# Designing a minibinder for a winged helix-turn-helix protein

A surface that mixes hydrocarbon with charge poses a chemical problem: a binder must cover the nonpolar groups without stranding charged ones away from water. The target here, a winged helix-turn-helix DNA-binding protein from an unclassified Curtobacterium, offered such a site, with leucine-rich helices interspersed with arginines and acidic residues. All structures and binding changes below were computational predictions, not experimental observations.

Target sequence: MIRRHSKKALSLTDPSNLTPSLDALASLAKLPAAKIVRYLVEHPNSYYGQIQEATEIPTASVTRYLQDLEANGIITGDLPVDARRGRSVRYSVQADYITATLERIRAELLDGE

Starting binder, 75 residues: MTKEEIKKRLEEARERIEKAKKPDEFEEVQSLGQFLIDVYRNSDEEEKELAKEIIDILLDQLEMWLDYIEKKANQ

This is the structural model for those sequences.
Amino acid sequence: MIRRHSKKALSLTDPSNLTPSLDALASLAKLPAAKIVRYLVEHPNSYYGQIQEATEIPTASVTRYLQDLEANGIITGDLPVDARRGRSVRYSVQADYITATLERIRAELLDGE
Amino acid sequence: MTKEEIKKRLEEARERIEKAKKPDEFEEVQSLGQFLIDVYRNSDEEEKELAKEIIDILLDQLEMWLDYIEKKANQ
């Protein structure tokens, strides 16, 4: 049974900057996403087809994981999203961003110590 | 889910995460992160604090995993 507390507490004390960091962690905390990230660390600037073939993730799922990882800053494509029509995109991992995100989560979780 | 069931699942998650010694083993337990985040967001008091502790362990393992795969890629 979930206990309800005042909505005021959630709206006033919820550190909004932690929500994007937790969303990024959740994006990476999926086995297919982790496999994609490992592949891209080992093979930077790889195309979608190379990623799909190496990870063996079903095509529709690979697309979703790539979009989710990119939306959360974990990976980046070498073309802006609005310039990709009919073009091949190469993906790479944003390792510094991942590290900074993990540090932000740790700092916020330990800020009451 | 009852508080006792949540605590039991949190302890099971901690055990699995702590047993992961190699980066490949960690990837298999990485999916526990969503469960931990959900407990952290939706629980109060003890369960939230337990989830925080386990997330901290998961963060340590993620940092080691990323460092490992980056170093291997640069050999």

The binder met the target through its second and third helices. Mutations always refer to the binder, and each set was made in, and compared with, the best design so far.

## Design 1: D44E and L66V

Binder D44 lay in a loop without steady target contact, while L66, in helix 3, rested against target I98. Together the mutations were expected to reduce affinity greatly, and both were dropped. No reliable bound structure emerged. Valine is shorter than leucine and less suited to helices, but its effect could not be separated from that of D44E.

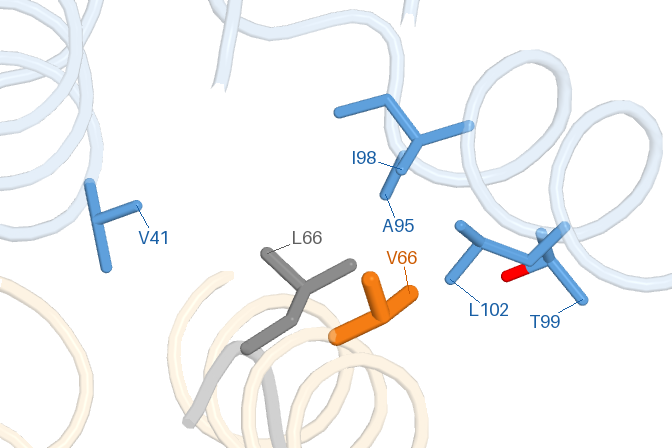
L66V beside target A95, I98 and L102, with the old side chain gray, the new one orange and target residues blue. Dashes in these pictures mark polar contacts in a single prediction; the text follows the consensus of the predictions, so the two can differ.

## Design 2: D56L

Binder D56, in helix 3, formed a salt bridge with target R106. With leucine there, predicted binding was stronger, and this became the best design so far. L56 packed against target R106, L109 and L110, while binder K52 gained a salt bridge to target E113. Covering two leucines and the arginine's hydrocarbon stem probably outweighed the lost ion pair.

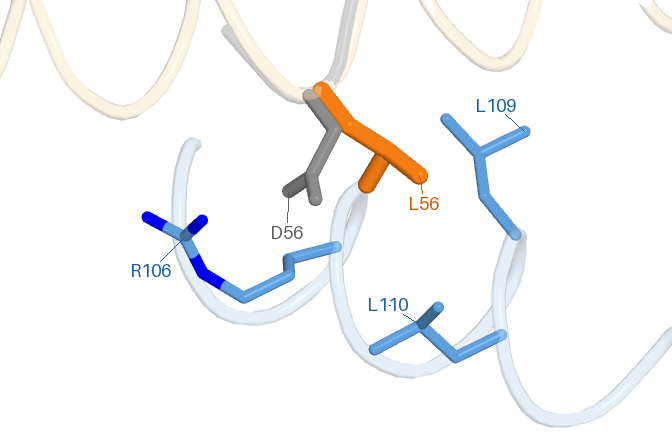
D56L with target R106, L109 and L110.

## Design 3: I37L and I69K

Binder I37, in helix 2, touched target L22, L25 and A26; I69, in helix 3, touched target R38 and V41. The pair was predicted to destabilize the complex severely and was discarded. L37 lost target L22, as did binder Y40. K69 exchanged its contact with target R38 for a salt bridge to E42. The new ion pair apparently could not repay the lost packing, though neither mutation was tested alone.

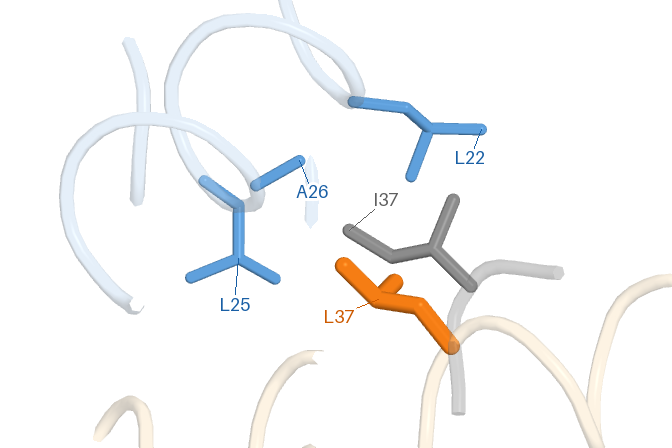
I37L with target L22, L25 and A26.

## Design 4: S31L

Binder S31, in helix 2, only grazed target A29, K30 and L31. The modelled interaction got weaker, so serine stayed. The leucine merely brushed target A29, apparently finding no pocket to fill. Small contact gains and losses elsewhere did not clearly explain the decline.

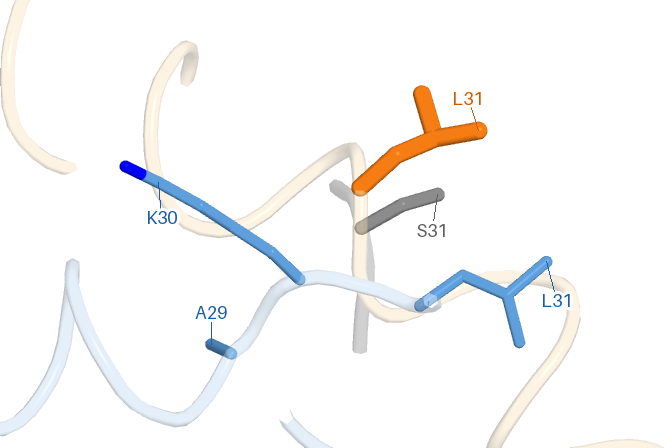
S31L with target A29, K30 and L31.

## Design 5: L56F

Binder L56 lay against target R106, L109 and L110. The phenylalanine variant was predicted to bind more weakly, and leucine was retained. F56 touched the same three residues, so contacts alone gave no explanation. A rigid ring may have fitted this patch less well than a branched aliphatic chain.

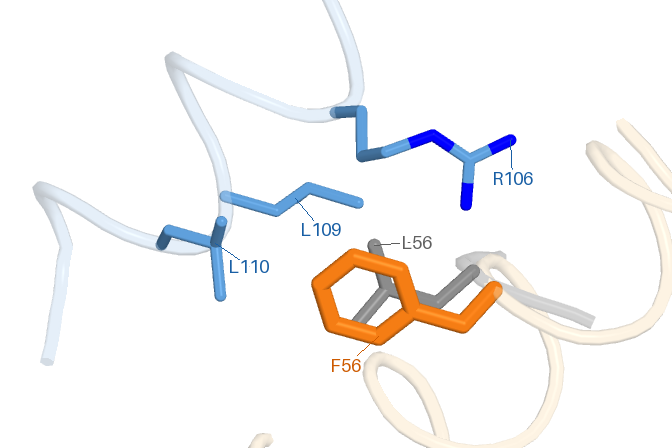
L56F with target R106, L109 and L110.

## Design 6: E49K

Binder E49, in helix 3, sat near the like charge of target E113. Reversing its charge left predicted binding essentially unchanged, and the mutation was not kept. K49 made no steady target contact. Water probably screened the original repulsion, leaving little to gain.

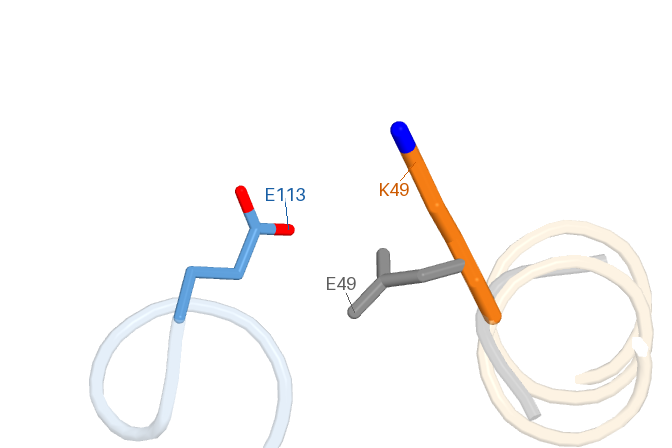
E49K with target E113.

## Design 7: I55H and E63D

In helix 3, binder I55 contacted target L109, while E63 touched target L102, lay near E103 and formed a salt bridge with R106. The modelled interaction became far weaker, and neither mutation was adopted. The binder could not be placed with confidence. Polar histidine may have suited a leucine neighbour poorly, and aspartate favors helices less than glutamate, but their contributions remained unresolved.

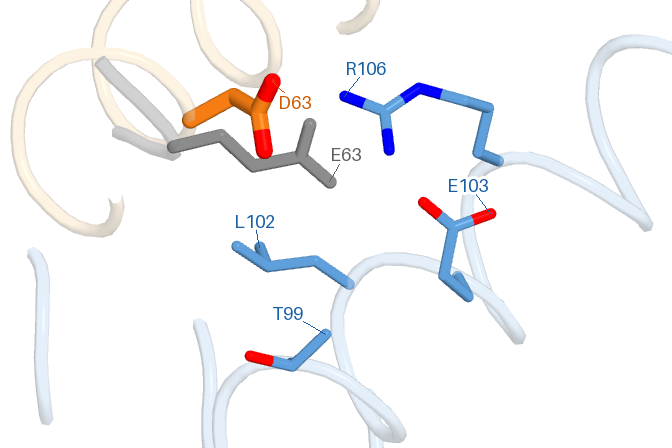
E63D with target T99, L102, E103 and R106.

## Design 8: L59A

Binder L59, in helix 3, reached target L25, L102, I105 and R106. Shortening it was expected to reduce affinity, so leucine remained. A59 made only glancing contact with target L102 and R106, and the salt bridge from binder K52 disappeared. A methyl group probably left this nonpolar hollow underfilled.

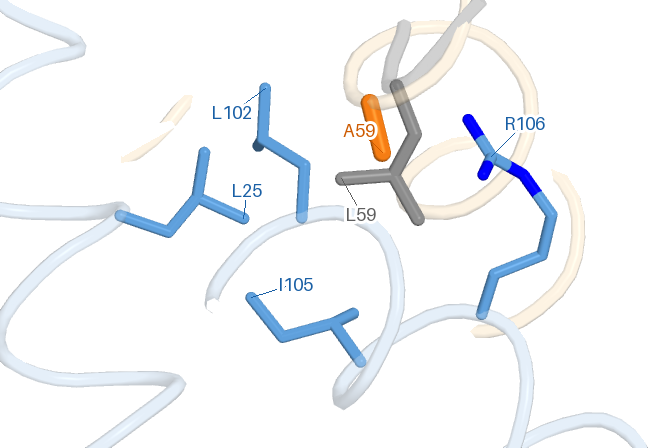
L59A with target L25, L102, I105 and R106.

## Design 9: L66K

Binder L66 packed against target A95 and I98. Predicted binding was weaker with lysine, which was rejected. K66 preserved both contacts and added a hydrogen bond to target T99. That bond may not have covered the cost of drawing a charged group partly out of water.

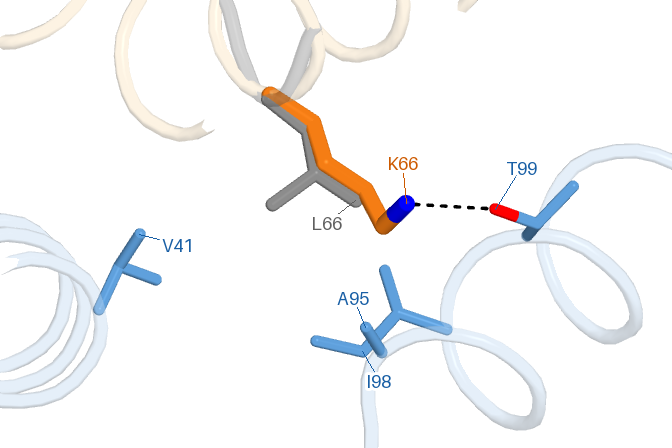
L66K with target V41, A95, I98 and T99.

## Design 10: G33V

Binder G33, in helix 2, lay just within reach of target A29. Valine was predicted to destabilize the complex markedly, and glycine was kept. V33 contacted target A26, but the binder shifted and its E27 lost target A34 and the salt bridge to R38. Glycine's lack of a side chain probably allowed a close approach that valine obstructed.

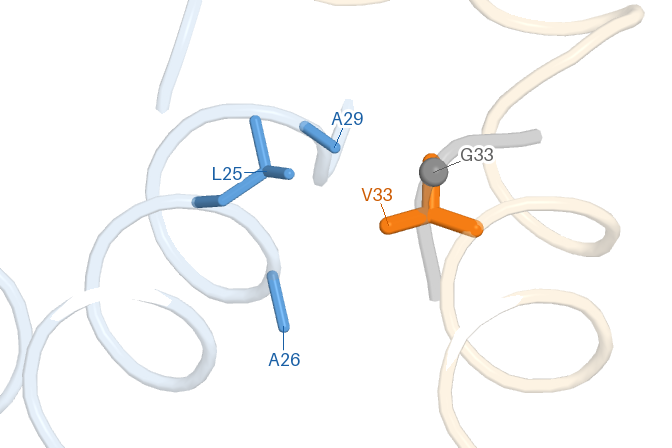
G33V with target L25, A26 and A29.

## Design 11: W65M

Binder W65, in helix 3, spanned target L28, A34 and V37. This variant was predicted to bind much more weakly and was set aside. M65 retained only a faint contact with target V37. Although hydrophobic, methionine apparently could not replace the broad face of the indole ring.

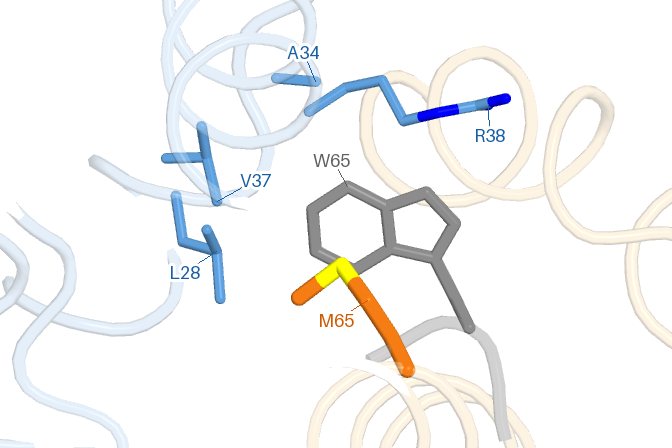
W65M with target L28, A34, V37 and R38.

## Design 12: D60H and L66F

In helix 3, binder D60 formed a salt bridge with target R106, and L66 contacted target A95 and I98. The combination was expected to reduce affinity sharply and was not carried forward. H60 lost the salt bridge. F66 additionally reached target V37 and V93, but binder E70 lost target V41, and binder R41 lost its hydrogen bond to the target T19 backbone. The missing charge, crowding by the ring, or both could have been responsible.

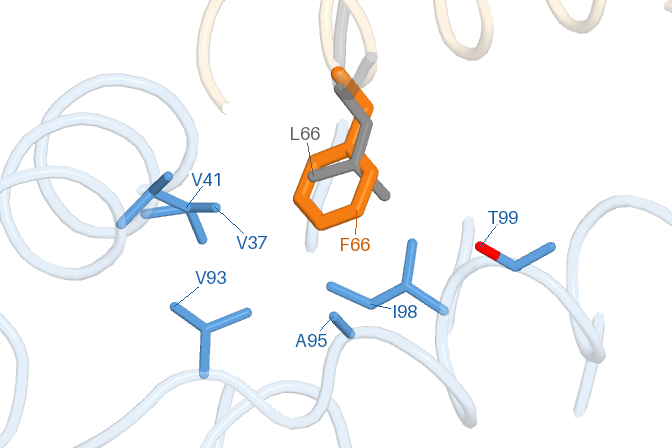
L66F with target V37, V41, V93, A95, I98 and T99.

## Design 13: Y40W

Binder Y40, in helix 2, bridged target L22 and L109. Tryptophan weakened the modelled interaction, so tyrosine stayed. W40 touched target L18 and L109 but lost L22, and neighbouring binder R41 lost its hydrogen bond to target T19. The larger ring probably had to sit differently.

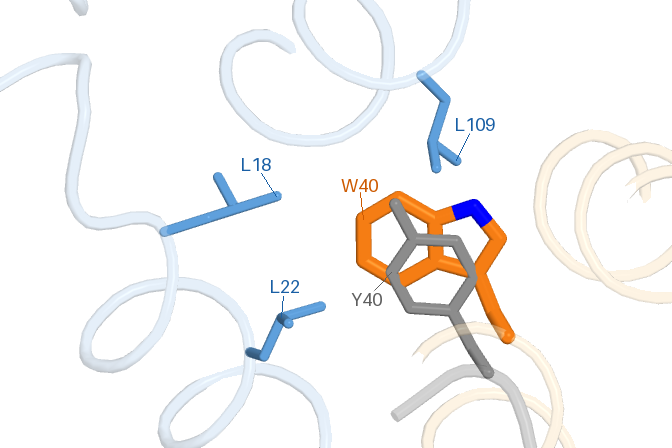
Y40W with target L18, L22 and L109.

## Design 14: L62P

Binder L62, within helix 3, rested on target L102. Predicted binding was far weaker with proline, which was discarded. No dependable bound arrangement was found. Proline lacks the backbone NH needed for helical hydrogen bonding and probably distorted the helix carrying much of the interface.

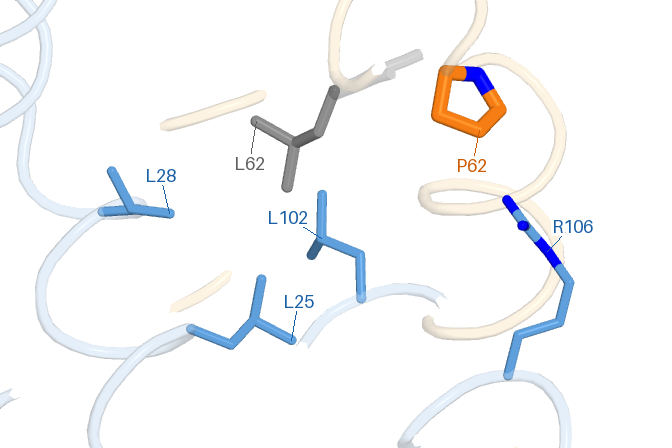
L62P with target L25, L28, L102 and R106.

## Design 15: Q30V and E63K

Binder Q30, in helix 2, skimmed target L28, A29, K30 and A34. Binder E63 touched target L102 and paired with R106, but lay near acidic E103. The two mutations were predicted to stabilize the complex, giving a new best design so far. V30 packed against target A29, L31 and A34, and binder S31 gained a hydrogen bond to the target L31 backbone. K63 gave up the salt bridge and contacted target T99. Better nonpolar packing or relief of charge repulsion may have helped; neither mutation could be credited alone.

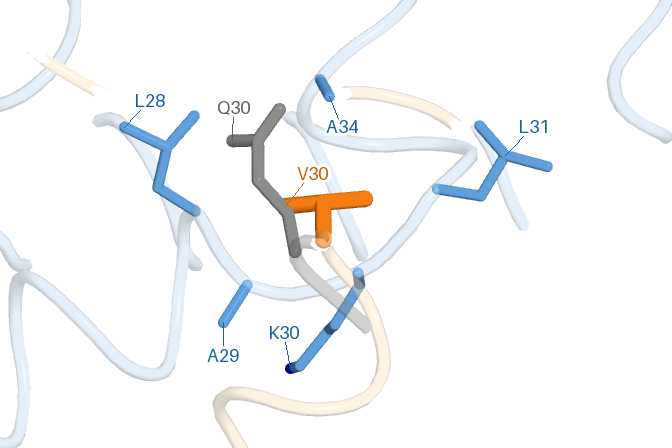
Q30V with target L28, A29, K30, L31 and A34.

## Design 16: Y40F

Binder Y40 still contacted target L22 and L109. Removing its hydroxyl made no appreciable difference to predicted binding, and tyrosine was retained. F40 kept both contacts and also reached target L18, suggesting that the six-membered ring mattered more than the hydroxyl.

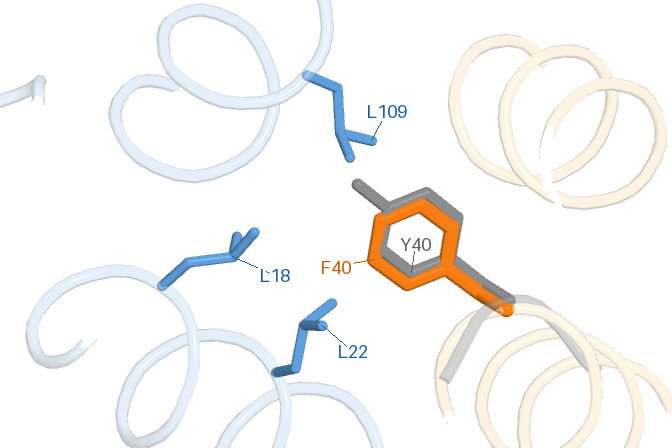
Y40F with target L18, L22 and L109.

## What the target wanted from a binder

The best overall was design 15, carrying Q30V, D56L and E63K. It was predicted to bind much more tightly than the starting binder, with a confidently modelled interface.

Final binder: MTKEEIKKRLEEARERIEKAKKPDEFEEVVSLGQFLIDVYRNSDEEEKELAKEIILILLDQLKMWLDYIEKKANQ

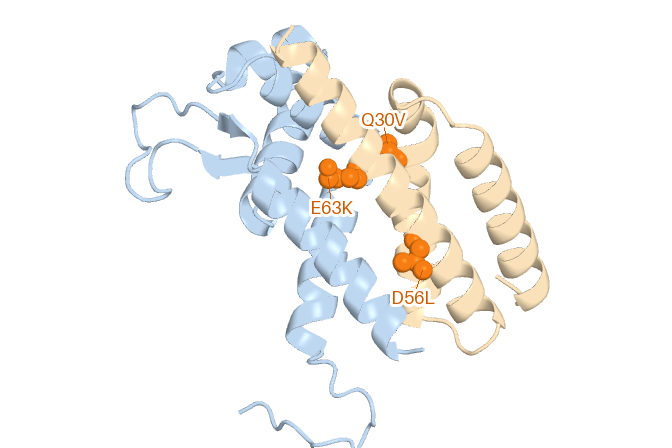
The final complex, with the target pale blue, the binder pale orange and side chains differing from the start as orange spheres.

The predictions favored well-fitted hydrophobic side chains on intact helices. In the binder, these were leucine at 56 against target R106 and L109, leucine at 59 against L25 and I105, tryptophan at 65 against A34 and V37, and leucine at 66 against I98. Binder position 40 accepted tyrosine or phenylalanine between target L22 and L109. Binder V30 and K63 were favored as a pair, while I37, I55 and I69 supplied packing whose individual importance remained uncertain.

Salt bridges persisted from binder E27, R41 and D60 to target R38, D23 and R106, respectively, but an added polar bond did not ensure a predicted gain. The predictions argued against extra bulk at binder positions 31, 33, 40 and 56, smaller side chains at 59 and 65, lysine at 66, and proline at 62.